The target is sulfur carrier protein ThiS from Aliivibrio.

Target sequence: MSDLMSIELNGVSYRVEVTHTLSSFLEYHGIDTQGCAVAISNQIIPRSEWQKRGLSQGESISLFQAIAGG

Starting binder sequence: SSPADIIGLLIVLNIVIDDGITLREKGIDGKGYDKKIEKYLNAFKNRVKKVLPDIALEAARKFVDKNYPGDPVADEIKKRAEAIIEEAKKQQ

Backbone model:
Amino acid sequence: MSDLMSIELNGVSYRVEVTHTLSSFLEYHGIDTQGCAVAISNQIIPRSEWQKRGLSQGESISLFQAIAGG
Amino acid sequence: SSPADIIGLLIVLNIVIDDGITLREKGIDGKGYDKKIEKYLNAFKNRVKKVLPDIALEAARKFVDKNYPGDPVADEIKKRAEAIIEEAKKQQ
Repeated sequence: MSDLMSIELNGVSYRVEVTHTLSSFLEYHGIDTQGCAVAISNQIIPRSEWQKRGLSQGESISLFQAIAGG
Repeated sequence: SSPADIIGLLIVLNIVIDDGITLREKGIDGKGYDKKIEKYLNAFKNRVKKVLPDIALEAARKFVDKNYPGDPVADEIKKRAEAIIEEAKKQQ
């Protein structure tokens, strides 16, 4: 069985394979990312880097929308 | 200027640039492009009010230069963001 890690997205915890990148994690969970920004540890991850940004145990992903409620 | 205010400014800047690049890739320009970019830049203007202008300028330049080297859409939006910050500086 693949190794798993715990990742938070906007405060919701997920158990996912350690091989996930930011892009594969978002795709696996069907997240619509149009008009969104992603930050991890107060570091904005530009969309061009999502496919190569690996995830680590305990990381908390913040997803922001440009227009929805500020 | 708190670190949270600076990151909030850069979040909006990130969204403007990434969406601008996506729109260009889809061949969308003209009024549709302008309207969406202006909506985002209005949000950027509101974020600029929370950050000292010189700090905002440095943060925006570093962010764009690091993450979007040589991208023409990013270069155009960077210039517009700088103009917004410079205008805010004049109104102090």

All structures and binding effects here are computed rather than measured, so they may be mistaken.

## Arginine at position 67

Problem: How does arginine in place of the binder's Asn67 affect predicted binding?

Solution: Negatively. Asn67 rests against the target's Pro46. Arginine keeps that contact, hydrogen bonds to the target's Ile44 backbone and forms a salt bridge with its Glu49. The binder's Asp19 and Thr22 also gain contacts, so the contacts don't explain the setback. The starting design remains the current lead.

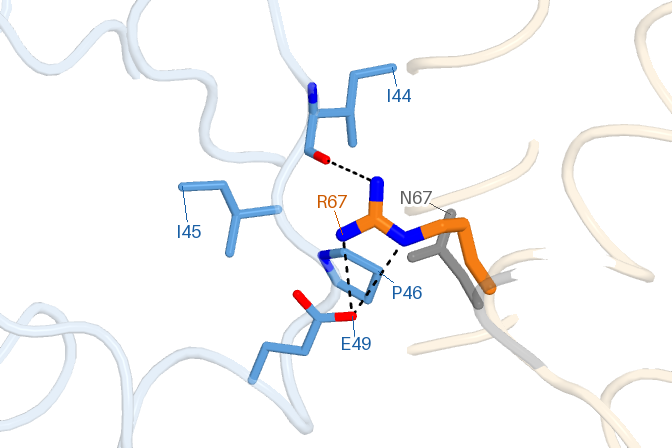
Arginine (orange) in place of the binder's Asn67 (gray), with the target's Ile44, Pro46 and Glu49 (blue). Only one of the repeated predictions is pictured each time, with dashes for its possible hydrogen bonds; some don't hold up in repeat predictions, and the text doesn't count them.

## Glutamine at position 18

Problem: Where does a mutant with glutamine in place of Asp18 stand against the current lead?

Solution: Far behind in predicted binding. Asp18 lies against the target's Arg47 and hydrogen bonds to its backbone, while the mutant cannot be placed reliably on ThiS. The lost charge, the added length or both may be responsible.

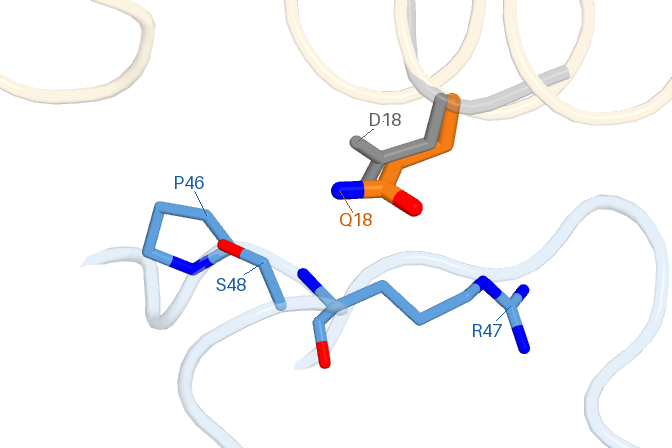
Glutamine in place of Asp18, overlaid on the earlier pose beside the target's Arg47.

## Valine at position 11

Problem: Is a binder with valine in place of Ile11 worth pursuing?

Solution: Not for binding, which is predicted to be about the same. Isoleucine touches the target's Ile44 and Phe64, whereas valine touches its Ala37 and Phe64. This hydrophobic patch seems to accept either branched side chain. Ile11 stays.

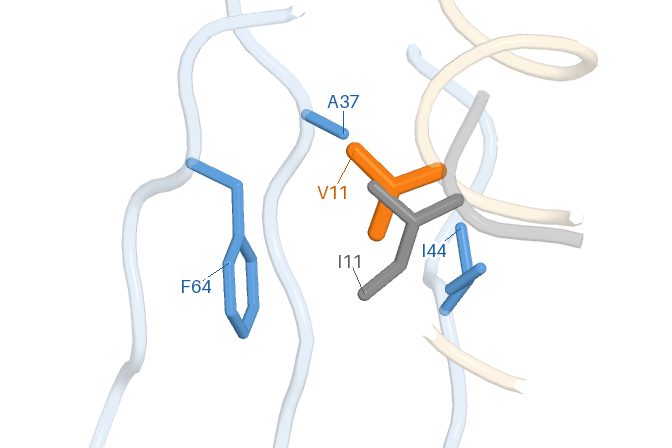
Valine in place of Ile11, with the target's Ala37, Ile44 and Phe64.

## Glutamate at position 18

Problem: What is the effect of glutamate in place of the binder's Asp18?

Solution: Negative, in the prediction. Glutamate still meets the target's Arg47 but loses the backbone hydrogen bond. Since the charge is unchanged, aspartate's shorter reach probably matters.

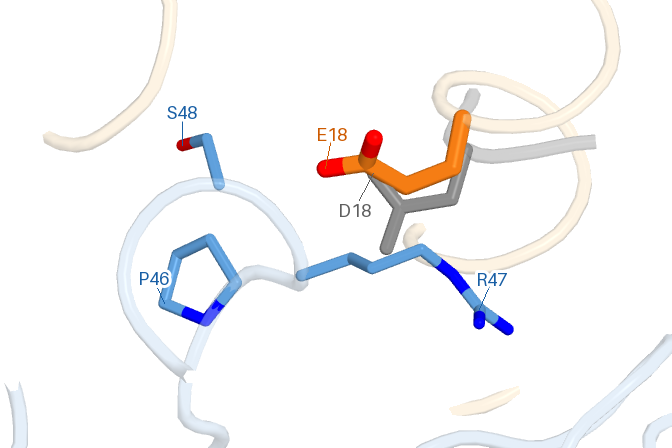
Glutamate in place of Asp18, with the target's Pro46, Arg47 and Ser48.

## Aspartate at position 22

Problem: How does a mutant with aspartate in place of Thr22 compare with the current lead?

Solution: It is predicted to be far ahead. Threonine has no steady contact with ThiS, while aspartate forms a salt bridge with the target's Arg47. The binder's Tyr68 also settles against the target's Pro46. Pairing opposite charges likely drives the gain, and this mutant becomes the current lead.

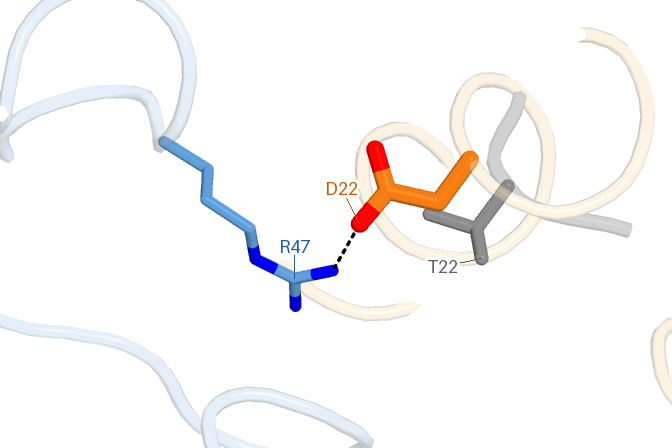
Aspartate in place of Thr22, with the target's Arg47.

## Methionine at position 15

Problem: Is methionine in place of the binder's Ile15 worth keeping?

Solution: No, predicted binding is far worse. Ile15 sits against the target's Gly35, Cys36, Ala37, Gln65 and Ala66. Methionine also reaches the target's Phe64 and Ile67, while the binder's Lys39 loses touch with the latter. Despite touching more, the flexible chain may fit less well than compact isoleucine.

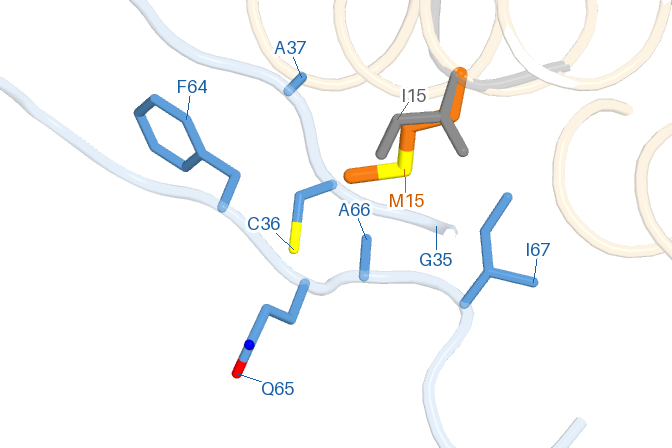
Methionine in place of Ile15, with the target's Gly35 to Ala37 and Phe64 to Ile67.

## Tryptophan at position 68

Problem: What effect does tryptophan in place of the binder's Tyr68 have?

Solution: A neutral one on predicted binding. From this loop position, either aromatic side chain leans on the target's Pro46, and the larger one finds no new partner. Tyr68 stays.

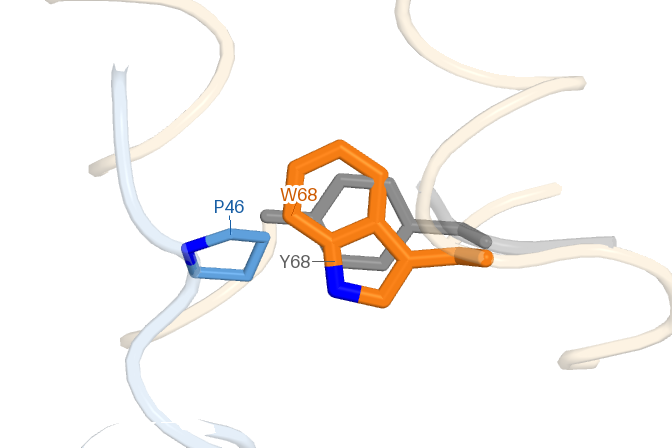
Tryptophan in place of Tyr68, with the target's Pro46.

## Asparagine at position 91

Problem: Where does asparagine in place of Gln91 leave the binder?

Solution: About level with the current lead in modelled binding. Neither residue makes lasting contact with ThiS from this spot on the fourth helix, which probably explains the result. Gln91 stays.

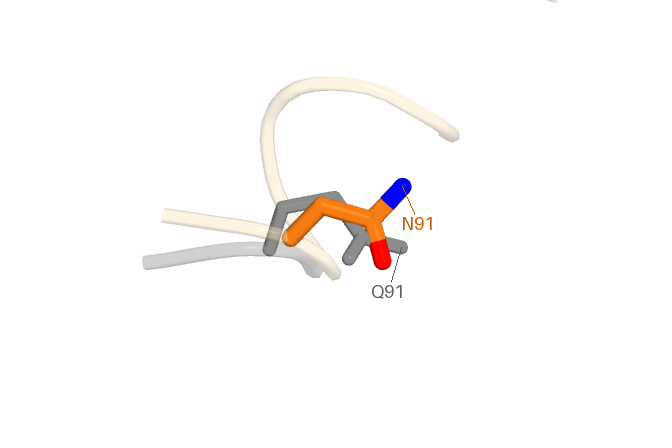
Asparagine in place of Gln91, with no target residue near enough to draw.

## Asparagine at position 11

Problem: Is a mutant with asparagine in place of Ile11 worth following up?

Solution: No, it is expected to bind far worse. Ile11 nestles against the target's Ile44 and Phe64, but with asparagine no dependable binding arrangement emerges. Given that valine is tolerated, the likely trouble is a polar amide on a greasy surface.

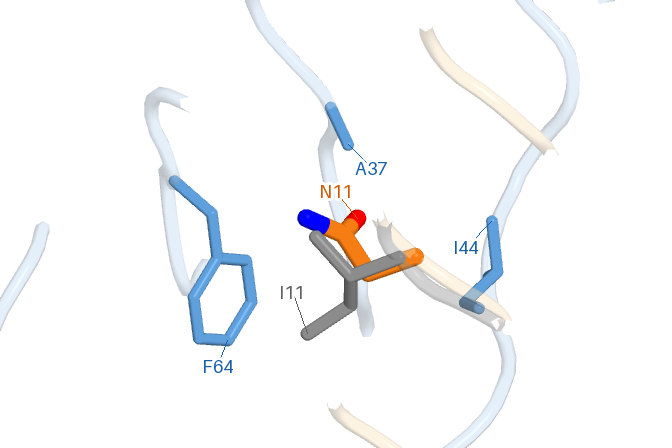
Asparagine in place of Ile11, overlaid on the earlier pose with the target's Ala37, Ile44 and Phe64.

## Glutamate at position 19

Problem: What is the predicted effect of glutamate in place of the binder's Asp19?

Solution: Positive. Aspartate already hydrogen bonds to the target's Gly35 backbone and forms a salt bridge with its Arg47. Glutamate keeps both links and also rests against the target's Gln34 and Gly35, so its extra methylene seems to improve the fit. This mutant, which retains Asp22, becomes the current lead.

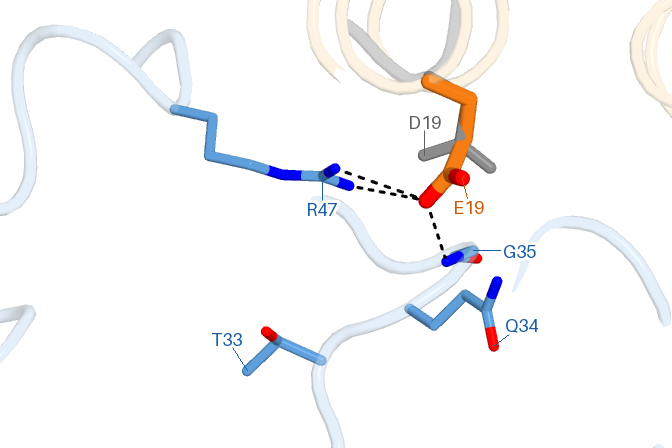
Glutamate in place of Asp19, with the target's Gln34, Gly35 and Arg47.

## Arginine at position 15

Problem: Where does a mutant with arginine in place of Ile15 rank beside the current lead?

Solution: Far behind, by prediction. Isoleucine covers the target's Gly35, Cys36, Ala37 and Ala66, whereas the mutant's position on ThiS is uncertain. These small residues probably offer a long, charged side chain neither room nor a partner.

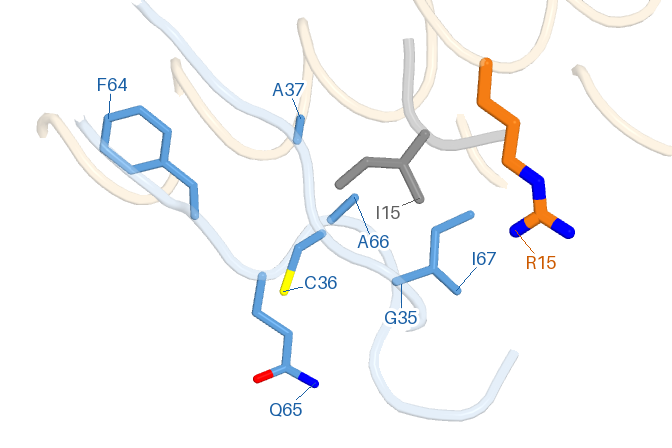
Arginine in place of Ile15, with target residues including Gly35, Cys36, Ala37 and Ala66.

## Tryptophan at position 19

Problem: Is tryptophan in place of the binder's Glu19 worth pursuing?

Solution: No, computed binding is far weaker. Tryptophan only grazes the target's Gln34, giving up the hydrogen bond to its Gly35 and the salt bridge with its Arg47. Bulk apparently cannot stand in for those polar links.

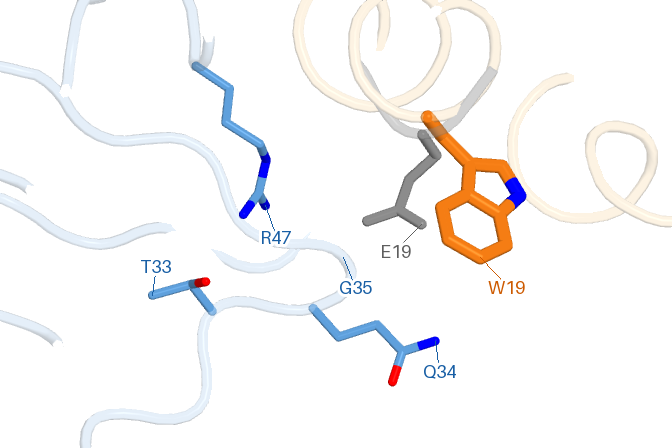
Tryptophan in place of Glu19, with the target's Gln34, Gly35 and Arg47.

## Histidine at position 66

Problem: What is the effect of histidine in place of the binder's Lys66?

Solution: Neutral, as modelled. Lysine, on the third helix, just brushes the target's Gln43, and histidine holds no lasting contact, so there seems little to lose. Lys66 stays.

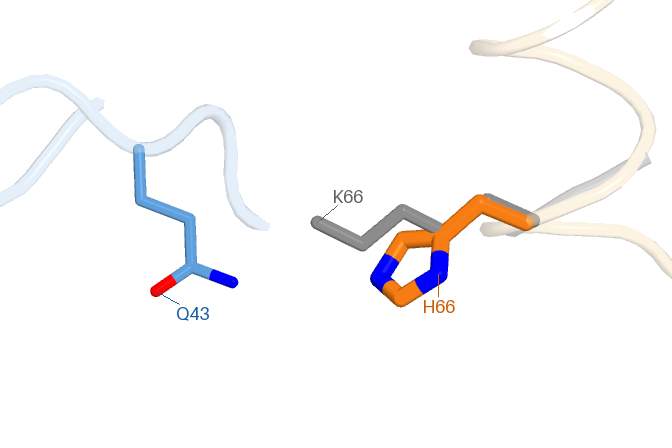
Histidine in place of Lys66, with the target's Gln43.

## Glutamate at position 22

Problem: How does a mutant with glutamate in place of Asp22 fare against the current lead?

Solution: It is predicted to be roughly level. Both acids form a salt bridge with the target's Arg47, suggesting that charge matters more than length here. Asp22 stays.

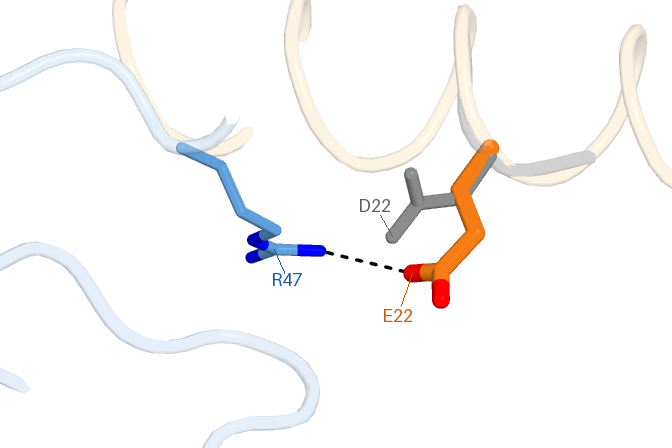
Glutamate in place of Asp22, with the target's Arg47.

## Glycine at position 40

Problem: Is glycine in place of the binder's Tyr40 worth carrying forward?

Solution: No, predicted binding falls sharply. Tyrosine reaches from the second helix to the target's Gly35, Ala66 and Ile67, and glycine keeps none of these contacts. The binder shifts, and its Glu19 loses hold of the target's Gln34 and Gly35. The ring may therefore help seat the neighboring helix too.

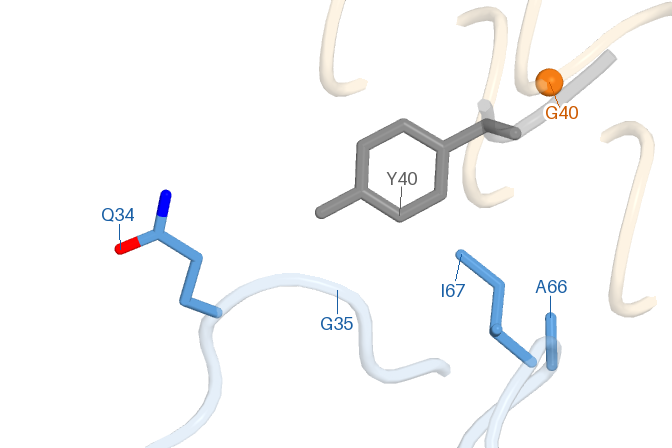
Glycine in place of Tyr40, with the target's Gln34, Gly35, Ala66 and Ile67.

## Leucine at position 19

Problem: What effect does leucine in place of the binder's Glu19 have on predicted binding?

Solution: A strongly negative one. Glutamate engages the target's Gln34, Gly35 and Arg47, while leucine finds no steady partner. As with tryptophan, losing the carboxylate is the likely cause.

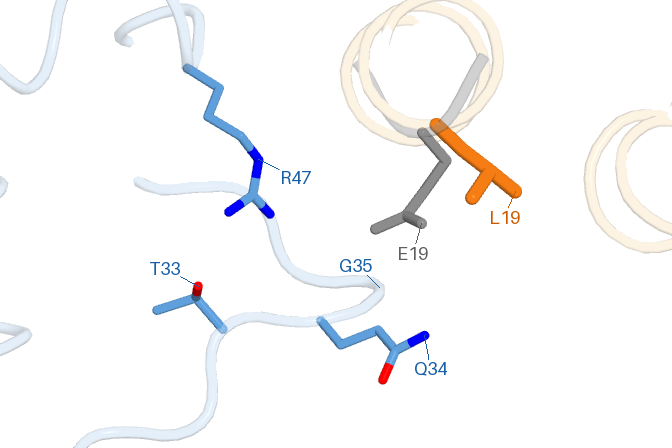
Leucine in place of Glu19, with the target's Gln34, Gly35 and Arg47.

## Phenylalanine at position 7

Problem: Where does a mutant with phenylalanine in place of Ile7 stand against the current lead?

Solution: Ahead in predicted binding. Isoleucine makes no consistent contact, but phenylalanine reaches the target's Asn42, Ile44 and Phe64. The binder's Ile11 also gains contact with the target's Ala37. The ring appears to extend the hydrophobic interface, and the replacement is kept.

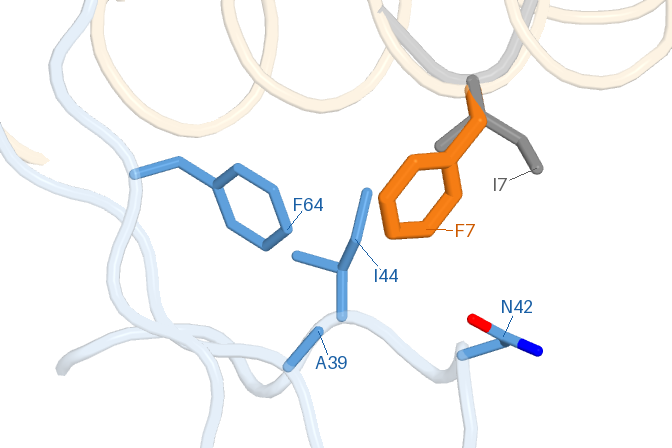
Phenylalanine in place of Ile7, with the target's Asn42, Ile44 and Phe64.

## What ThiS wants from a binder

The best design in this series combines Phe7, Glu19 and Asp22, and is predicted to bind far better than the start.

Its sequence: SSPADIFGLLIVLNIVIDEGIDLREKGIDGKGYDKKIEKYLNAFKNRVKKVLPDIALEAARKFVDKNYPGDPVADEIKKRAEAIIEEAKKQQ

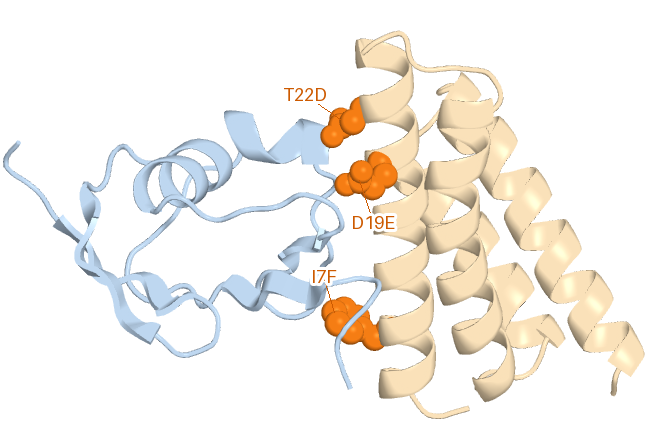
The final complex, with ThiS pale blue, the binder pale orange and side chains that differ from the start as orange spheres.

The predictions favor a first helix with a hydrophobic stretch followed by an acidic one. An aromatic ring at binder position 7 and isoleucine or valine at 11 cover the patch around the target's Phe64, while isoleucine at 15 suits the small residues nearby. Acids then gather around the target's Arg47: aspartate at 18, preferably glutamate at 19, and either at 22.

Beyond that helix, the predictions favor keeping the binder's Tyr40 against the target's Gly35, Ala66 and Ile67. Beside the target's Pro46, they prefer asparagine to arginine at binder position 67 and accept tyrosine or tryptophan at 68. They argue against a polar side chain at 11, longer ones at 15 or 18, hydrophobic ones at 19, and stripping the side chain from 40.